# Interface mutations in a minibinder against bacterial hemerythrin

Target, bacterial hemerythrin: MKPTDQLKKEHEAILLLLRVLDKVAARLEAGERVDATDLDRMLEFIRIFADRCHHGKEETFLFPALEEAGMPREGGPVGVMLQEHDQGRRYVEALSKAVAGYQADDPEAAASFAASARSYIQHLTQHIEKENHILFPMADRFLSDGKQKALLNAFDRIEEEVVGKGKHEEFHLLLDHLSEVYLK

Starting minibinder, 64 residues: MTVKEFLEISFEEFEELYKQGKAFDLFEELLAATSDPRERGRITRLFFRLFVDVREYLKRKGLL

In silico complex, binder last:
């Protein structure tokens, strides 16, 4: 298994969460109530699984390895992806503020959540498409077999340190729950 | 293809390169030919946009 295969599998989980987020935004726009616990757990998934773990693997290990292998950073694919990670974080901050407002019964919170969610979904869906079909195939061409094995080992360490087995199971159950509630 | 030519490429021209399996080789050649980060950024962002757009087009046509 290649390090990019692991990252692509993680993208599948993230895309599932984005489909849930889209349905939640639609419910809120329609004036429906949504369980605030679900919103909090979605933010936790985004911050821990999608950002700390997944983007952490990319930023700490994959991208530097690509730069060492000769892929230009400034203006090139790595630099563009890093800028997109930063923009994604800004959307998550806006989303987090909207969730807090919703819990405080702010009358603007539903609209703020939906707007922030839509921006995040559009941004991250396009971002994942670029990684899956452009950056990762290039990474597979640029990286030696030995470097790819080293990346997998580094990914395993981050996975254990950031997510851990218990939190991984919790996120799996969360996605099952959210799919049952919002995607049926 | 030169950097100048690529920056003016049409969707149809890029679609043909994609179908021929030449898109990645072209991208790598363009990046290697450019030392200016700003111009490299324009190349990268255009390539990303065209690549995603061609894939979306082909998916809607049931060809991908």
């Amino acid at each position: 298994m290649k390090p990019t295969d692991q990252l692509k599998k993680e993208h599948e989980a993230i895309l599932l969460l984005l489909r849930v987020l889209d349905k939640v935004a639609a419910r809120l726009e329609a004036g429906e109530r949504v369980d605030a616990t679900d919103l909090d757990r979605m933010l936790e998934f985004i911050r821990i699984f999608a950002d700390r773990c997944h983007h952490g693997k990319e930023e700490t290990f994959l991208f530097p390895a690509l730069e060492e292998a000769g892929m230009p950073r400034e203006g090139g694919p790595v630099g563009v992806m890093l800028q997109e990670h930063d923009q994604g974080r800004r959307y998550v901050e806006a989303l987090s503020k909207a969730v807090a407002g919703y819990q405080a019964d702010d009358p603007e919170a539903a609209a703020s959540f939906a707007a922030s969610a839509r921006s995040y979904i559009q941004h991250l869906t396009q971002h994942i498409e670029k990684e899956n079909h452009i950056l990762f195939p290039m990474a597979d061409r640029f990286l030696s077999d030995g470097k790819q094995k080293a990346l997998l080992n580094a990914f395993d360490r981050i996975e254990e340190e950031v997510v851990g087995k218990g939190k991984h199971e919790e996120f799996h159950l969360l996605l099952d729950h959210l799919s049952e509630v919002y995607l049926k | 293809m030169t950097v100048k030519e690529f920056l003016e490429i049409s969707f149809e021209e890029f679609e043909e390169l994609y179908k021929q399996g030449k898109a990645f080789d072209l991208f790598e050649e363009l990046l290697a030919a450019t030392s200016d980060p700003r111009e490299r950024g324009r190349i990268t962002r255009l390539f990303f946009r065209l690549f995603v757009d061609v894939r979306e087009y082909l998916k809607r046509k049931g060809l991908l």

The site on the target has two parts. One comprises loop residues Met71, Pro72 and Glu74 to Gly76, followed by helical Pro77, Val80 and Met81. The other is a helical stretch from Glu129 to Phe142, where nonpolar Ile134, Pro137 and Met138 lie between charged Glu129 and Arg141.

In the starting binder, helix 3 places Phe24 and Phe27 against target Met138 and forms salt bridges to target Arg141 through Asp25 and Glu28. Helix 4 gathers Phe47, Phe48 and Phe51 around target Ile134 and pairs Arg55 and Lys59 with target Glu129. All structures and effects on binding described here are computed, not measured.

## Design 1: p.Phe48Tyr

In predicted binding, p.Phe48Tyr looks about level with the starting design, which is retained. Phe48, on binder helix 4, rests against target Pro77, Val80, Met81, Lys130 and Ile134. Tyrosine keeps Pro77 and Ile134 and exchanges the others for Met138, while binder Phe24 gains a backbone hydrogen bond to target Arg141 and binder Thr44 reaches target Phe142. The gains and losses may offset each other.

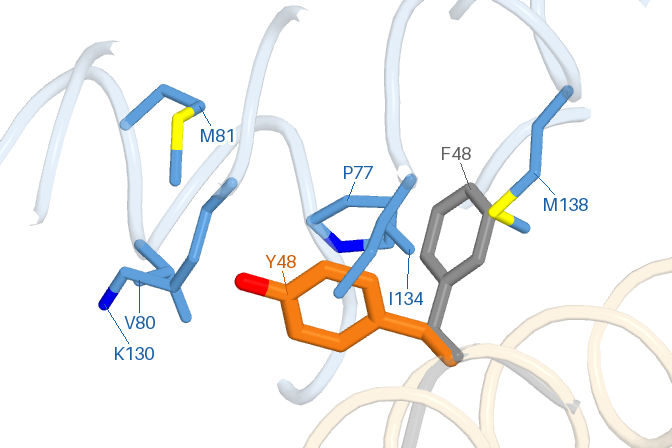
The p.Phe48Tyr mutation, with the old side chain gray, the new one orange, and target Pro77, Val80, Met81, Lys130, Ile134 and Met138 blue. Throughout, dashed lines are the polar contacts of just the one model drawn; the text follows the consensus of the predictions, so the two can differ.

## Design 2: p.Phe48Lys

The modeled complex suggests that p.Phe48Lys greatly loosens binding relative to the starting design, and the mutation is dropped. The variant cannot be placed reliably on the target. Lysine replaces the aromatic ring with a charged chain, which probably suits the largely nonpolar surface around target Pro77 and Ile134 much less than either phenylalanine or tyrosine.

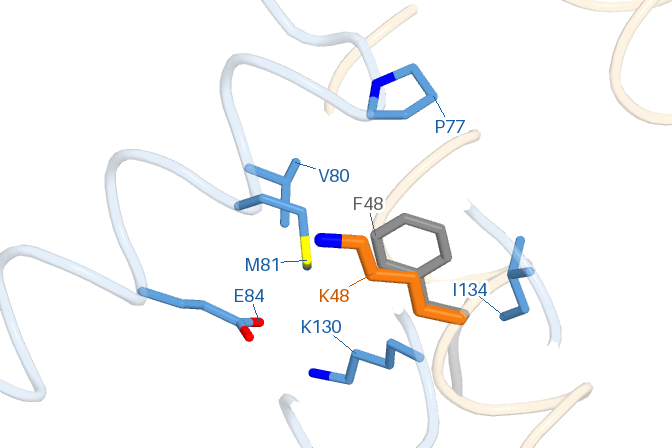
The p.Phe48Lys variant laid onto the earlier pose, beside target Pro77, Val80, Met81 and Ile134.

## Design 3: p.Leu31Arg

The p.Leu31Arg variant is predicted to bind more tightly than the starting design and becomes the best design so far. Leu31, on binder helix 3, contacts target Pro77, whereas arginine lies against target Phe142. Binder Arg45 also gains a hydrogen bond to the backbone of target Glu74. The long arginine side chain can pack along an aromatic ring, and either new contact may contribute.

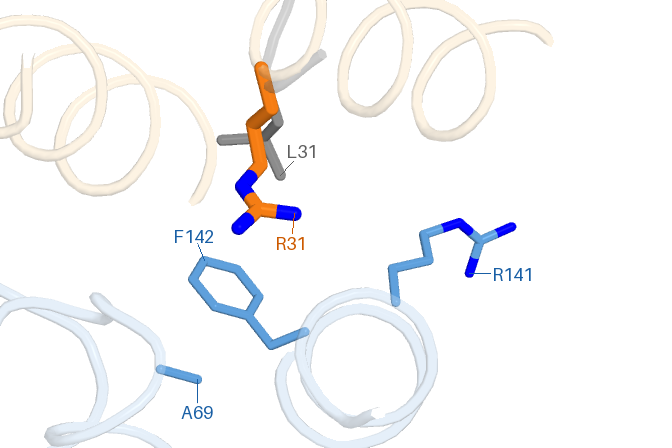
The p.Leu31Arg mutation with target Ala69, Arg141 and Phe142.

## Design 4: p.Arg55Pro + p.Lys59Asp

Computed binding after p.Arg55Pro + p.Lys59Asp is far worse than that of the best design so far, and the pair is discarded. On binder helix 4, Arg55 forms a salt bridge with target Glu129 and leans on His133 and Ile134, while Lys59 only grazes Glu129. The variant has no dependable pose. Proline may disrupt the helix and aspartate may repel Glu129, but their effects cannot be separated.

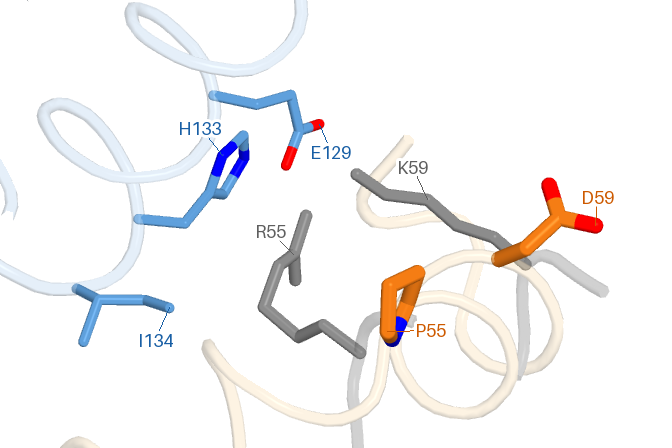
The p.Arg55Pro + p.Lys59Asp variant laid onto the earlier pose, with target Glu129, His133 and Ile134.

## Design 5: p.Phe24Arg + p.Lys59Ser

In the prediction, p.Phe24Arg + p.Lys59Ser looks like a large step backward from design 3, which stays in place. Binder Phe24 covers target Pro137, Met138 and Arg141; arginine instead hydrogen-bonds to the backbone of target His133. Ser59 makes no lasting contact. The binder shifts, and its residues 27, 28 and 31 lose packing against target Arg141 or Phe142. Loss of the ring is a plausible cause, though this pair does not isolate it.

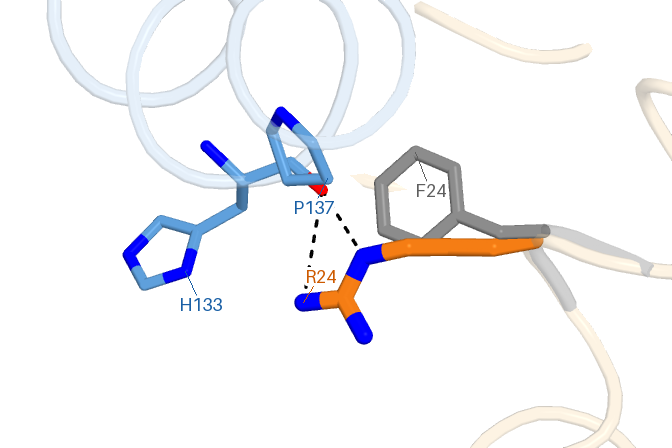
The p.Phe24Arg mutation with target His133 and Pro137.

## Design 6: p.Arg55Met

Modeling suggests that p.Arg55Met greatly weakens binding relative to the best design so far, so Arg55 stays. Methionine still touches target Glu129, His133 and Ile134 but cannot form the salt bridge, suggesting that charge matters here beyond bulk. The hydrogen bond from binder Arg45 to target Glu74 also disappears, as does the contact between binder Phe48 and target Met138.

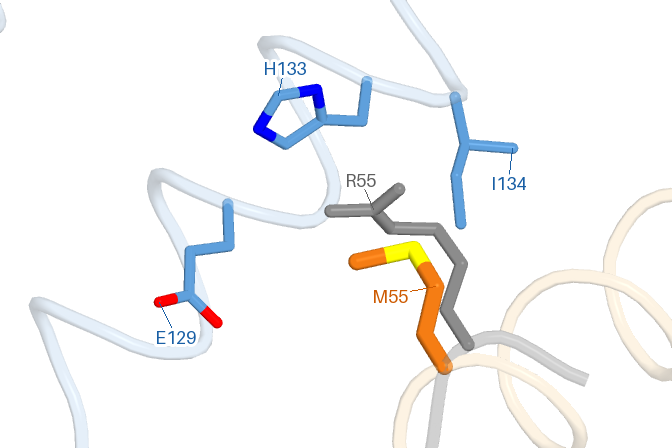
The p.Arg55Met mutation with target Glu129, His133 and Ile134.

## Design 7: p.Glu56Gln

The p.Glu56Gln variant is expected to bind less tightly than the best design so far and does not replace it. Glu56, on binder helix 4, just brushes target Lys130, and glutamine is equally marginal against target Gln126. The pose nevertheless shifts: binder Phe27 moves from target Phe142 to Pro77, and binder Glu28 loses its packing against target Arg141. The faint contacts at position 56 do not explain this.

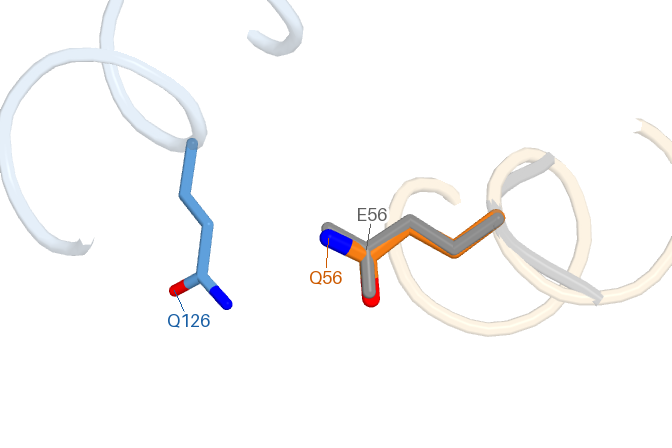
The p.Glu56Gln mutation with target Gln126.

## Design 8: p.Phe24Lys

Predicted binding after p.Phe24Lys is far worse than that of the best design so far, and Phe24 is kept. Like arginine, lysine trades packing against target Pro137, Met138 and Arg141 for a hydrogen bond to the His133 backbone. Binder helix 3 again loses contacts with target Arg141 and Phe142 as the pose shifts. This single mutation supports the inference that the ring seats the helix.

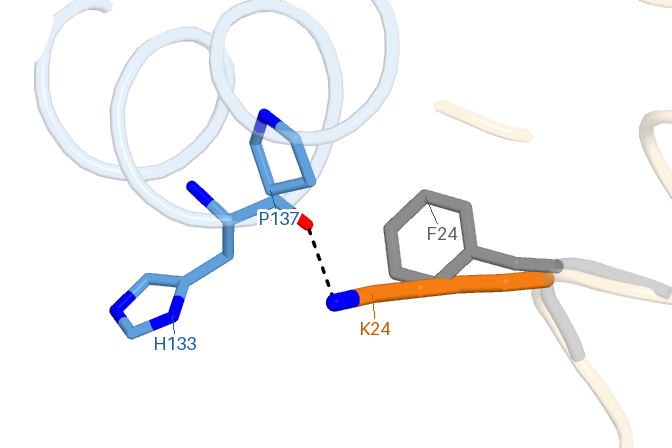
The p.Phe24Lys mutation with target His133 and Pro137.

## Design 9: p.Arg31Leu + p.Val52Phe

As modeled, p.Arg31Leu + p.Val52Phe looks like a major setback against design 3 and is not carried forward. Binder Leu31 maintains contact with target Phe142, and Phe52, on helix 4, adds target Lys130 to valine's contact with Ile134. Binder Arg45, however, loses its hydrogen bond to target Glu74. Reversing the earlier mutation, crowding by the larger ring, or both may be responsible.

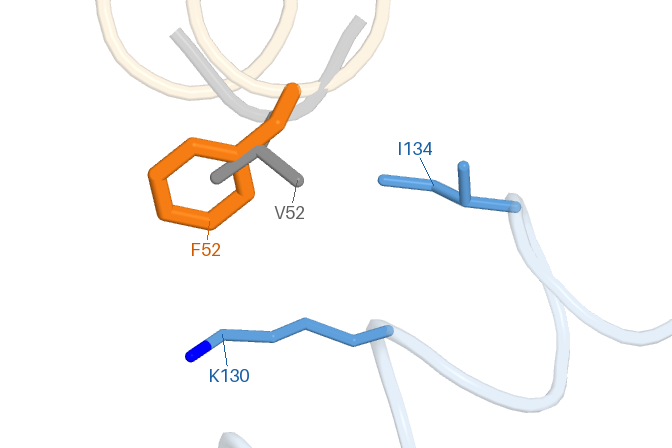
The p.Val52Phe mutation with target Lys130 and Ile134.

## Design 10: p.Lys59Ala

The modeled complex suggests that p.Lys59Ala leaves binding essentially unchanged, and design 3 remains the best design so far. In that design binder Lys59 scarcely reaches target Glu129, and alanine makes no persistent contact. Shortening this side chain probably costs little because binder Arg55 already supplies a partner for the acid.

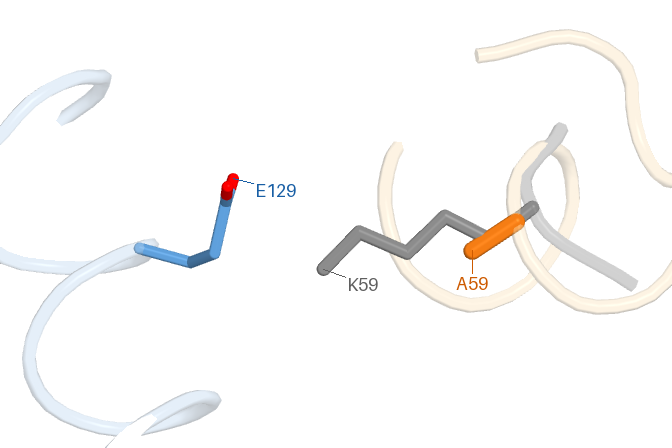
The p.Lys59Ala mutation with target Glu129.

## Design 11: p.Phe24Lys + p.Phe27Met

The p.Phe24Lys + p.Phe27Met variant is predicted to bind far less tightly than the best design so far and is set aside. On binder helix 3, Lys24 holds none of the ring's contacts, while Met27 keeps target Met138 but loses Phe142, and the pose shifts. Because p.Phe24Lys alone is already very unfavorable, the result says little about methionine at position 27.

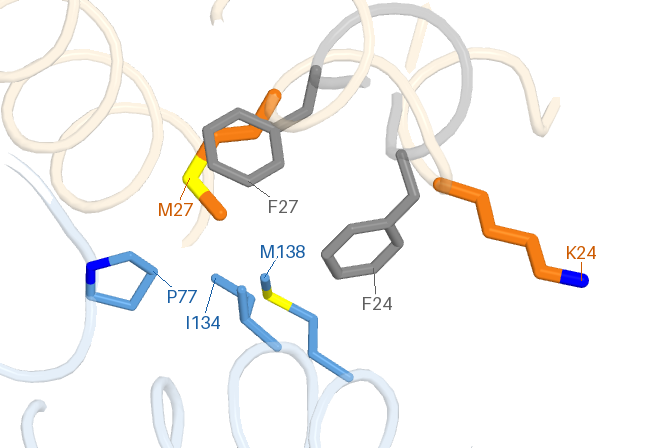
The p.Phe24Lys + p.Phe27Met mutations with target Pro77, Ile134 and Met138.

## Design 12: p.Gly41Trp + p.Thr44Tyr

Modeled binding after p.Gly41Trp + p.Thr44Tyr is far worse than that of the best design so far, and neither mutation is kept. Both sit on binder helix 4, facing the target loop. Where glycine only skims target Pro72, tryptophan packs against it and hydrogen-bonds to the Glu74 backbone. Tyr44 exchanges target Pro77 for Met71. Binder Arg45 loses its own bond to Glu74, and binder Phe48 leaves target Met138, so the added bulk may displace more useful contacts.

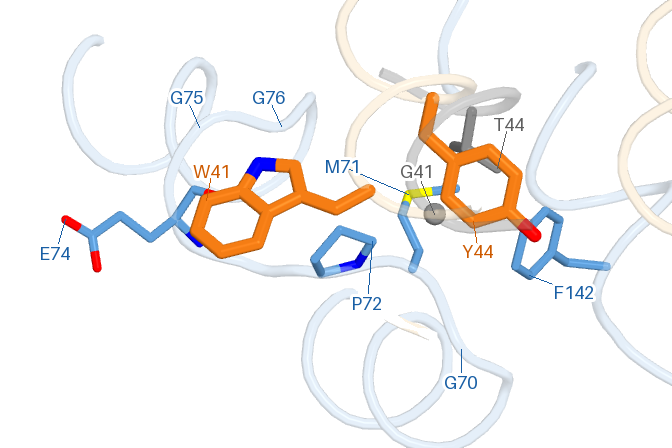
The p.Gly41Trp + p.Thr44Tyr mutations with target Met71, Pro72, Glu74 and Phe142.

## Design 13: p.Arg31Lys

In predicted binding, p.Arg31Lys looks like a step backward from design 3, so arginine stays. Binder Lys31 preserves both the positive charge and the contact with target Phe142, and adds a hydrogen bond to the backbone of target Arg141. These contacts do not account for the decline, although the result suggests that charge alone is not what favors arginine.

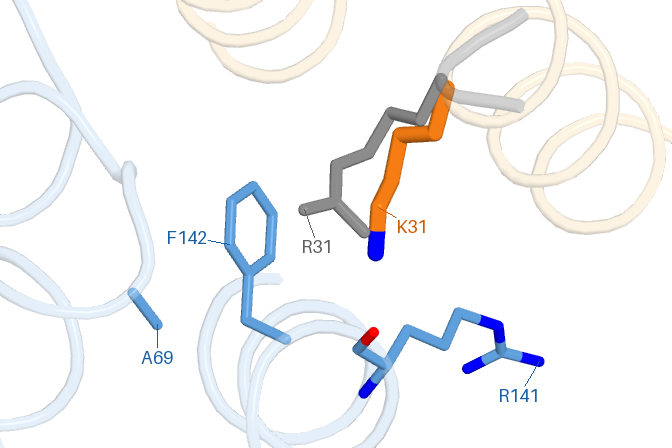
The p.Arg31Lys mutation with target Ala69, Arg141 and Phe142.

## Design 14: p.Phe47Asn + p.Arg55Trp

Modeling suggests that p.Phe47Asn + p.Arg55Trp sharply loosens binding relative to the best design so far, and the pair is dropped. No reliable pose emerges. On binder helix 4, a small polar residue replaces the ring that rests on target Met138, and tryptophan removes the charge that pairs with target Glu129. Either loss could matter.

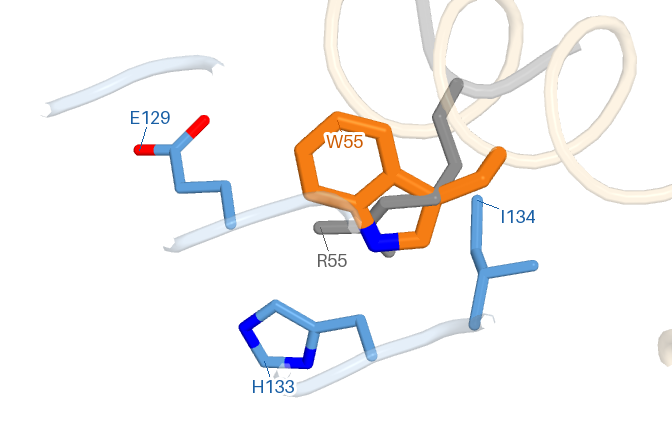
The p.Arg55Trp mutation with target Glu129, His133 and Ile134.

## Design 15: p.Arg45Asp + p.Phe51Thr

The p.Arg45Asp + p.Phe51Thr variant is expected to bind far less tightly than design 3, which is retained. Before mutation, binder Arg45 lies along target Pro72 and Gly75 and hydrogen-bonds to the Glu74 backbone, while binder Phe51 covers target Ile134. Aspartate's side chain cannot donate such a bond, and threonine offers less nonpolar surface. Both explanations are tentative, since the variant's placement is uncertain.

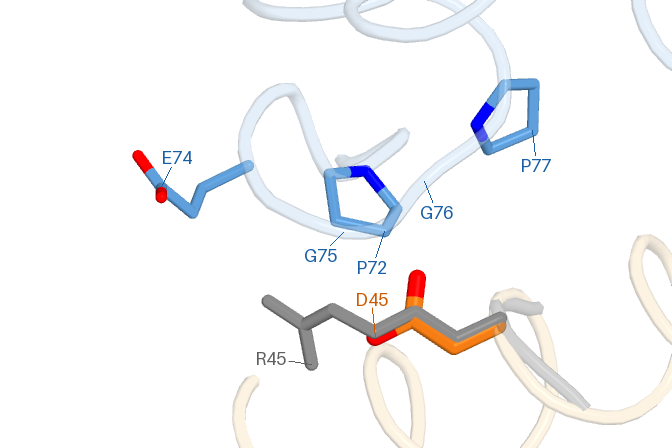
The p.Arg45Asp mutation laid onto the earlier pose, with target Pro72, Glu74, Gly75, Gly76 and Pro77.

## Design 16: p.Glu28Asp + p.Glu56Gln

Computed binding after p.Glu28Asp + p.Glu56Gln is better than that of design 3, making this the best design so far. Binder Asp28 keeps the salt bridge and packing with target Arg141, and binder Phe27 now reaches Arg141 too. Gln56, like glutamate, only grazes target Lys130. Since p.Glu56Gln alone is unfavorable, the gain appears to depend on Asp28, whose shorter side chain may draw helix 3 closer to the target.

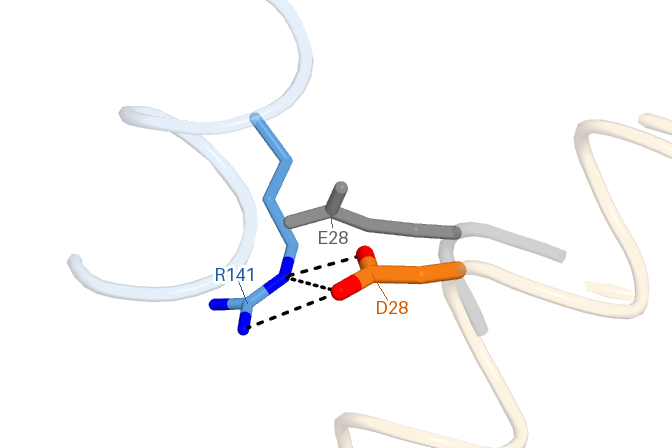
The p.Glu28Asp mutation with target Arg141.

## Design 17: p.Asp28Gln + p.Arg31Asp

In the prediction, p.Asp28Gln + p.Arg31Asp looks like a large step backward from design 16 and is discarded. Binder residue 28 loses its salt bridge with target Arg141, and residue 31 its contact with target Phe142. Neither finds a stable new partner, and the binder adopts a different pose. Together the mutations probably release helix 3 from this edge of the site.

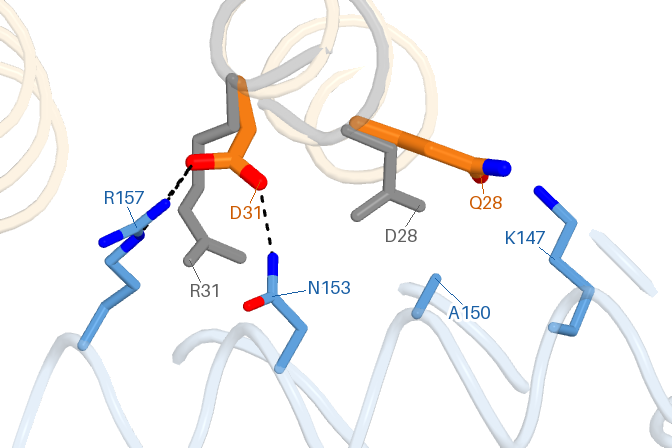
The p.Asp28Gln + p.Arg31Asp mutations with target Lys147, Ala150, Asn153 and Arg157.

## Design 18: p.Arg31Met + p.Phe51Met

The modeled complex suggests that p.Arg31Met + p.Phe51Met tightens binding relative to design 16, and both mutations are kept. The partners are unchanged: binder residue 31 meets target Phe142, and residue 51 meets target Ile134. Flexible, nonpolar methionine may fit these surfaces more closely, but the contacts show no clear cause, and neither mutation is tested alone.

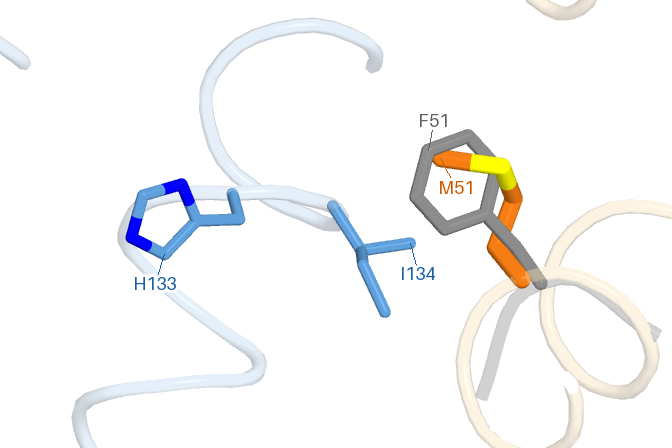
The p.Phe51Met mutation with target His133 and Ile134.

## Combined mutations: p.Glu28Asp + p.Leu31Met + p.Phe51Met + p.Glu56Gln

Design 18 is the best overall, with a confidently modeled interface and far better predicted binding than the starting design.

Final sequence: MTVKEFLEISFEEFEELYKQGKAFDLFDELMAATSDPRERGRITRLFFRLMVDVRQYLKRKGLL

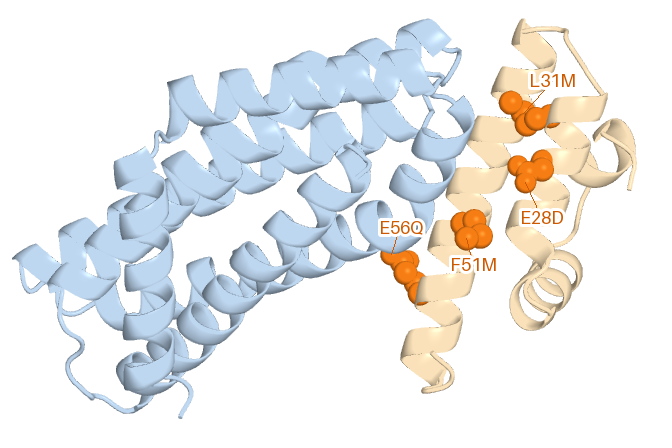
The final complex, with the target pale blue, the binder pale orange and the side chains that differ from the start as orange spheres.

## What the predictions favor

On binder helix 3, the predictions favor phenylalanine at position 24 against target Pro137, Met138 and Arg141, and an acid at 28 to pair with Arg141, with aspartate preferred alongside Gln56. Position 31 suits a long side chain against target Phe142, either arginine or, together with Met51, methionine; lysine does less well than arginine.

On binder helix 4, they favor phenylalanine or tyrosine at 48 over target Pro77 and Ile134, and arginine at 55 for the salt bridge to target Glu129. Binder Phe27, Phe47, Met51 and Val52 complete the nonpolar face around target Ile134 and Met138, and binder Arg45 hydrogen-bonds to the target loop, although none of these positions is varied alone. Binder Lys59 pairs with Glu129 in the final model but appears dispensable where tested alone.

The predictions disfavor a positive charge in place of the rings at binder positions 24 and 48, and any tested replacement of Arg55. Large aromatics introduced together at 41 and 44 also fare poorly, as do the pairs that put aspartate at 31 or 45. Against this target, preserving the nonpolar center and the salt bridges on either side appears to matter more than adding contacts.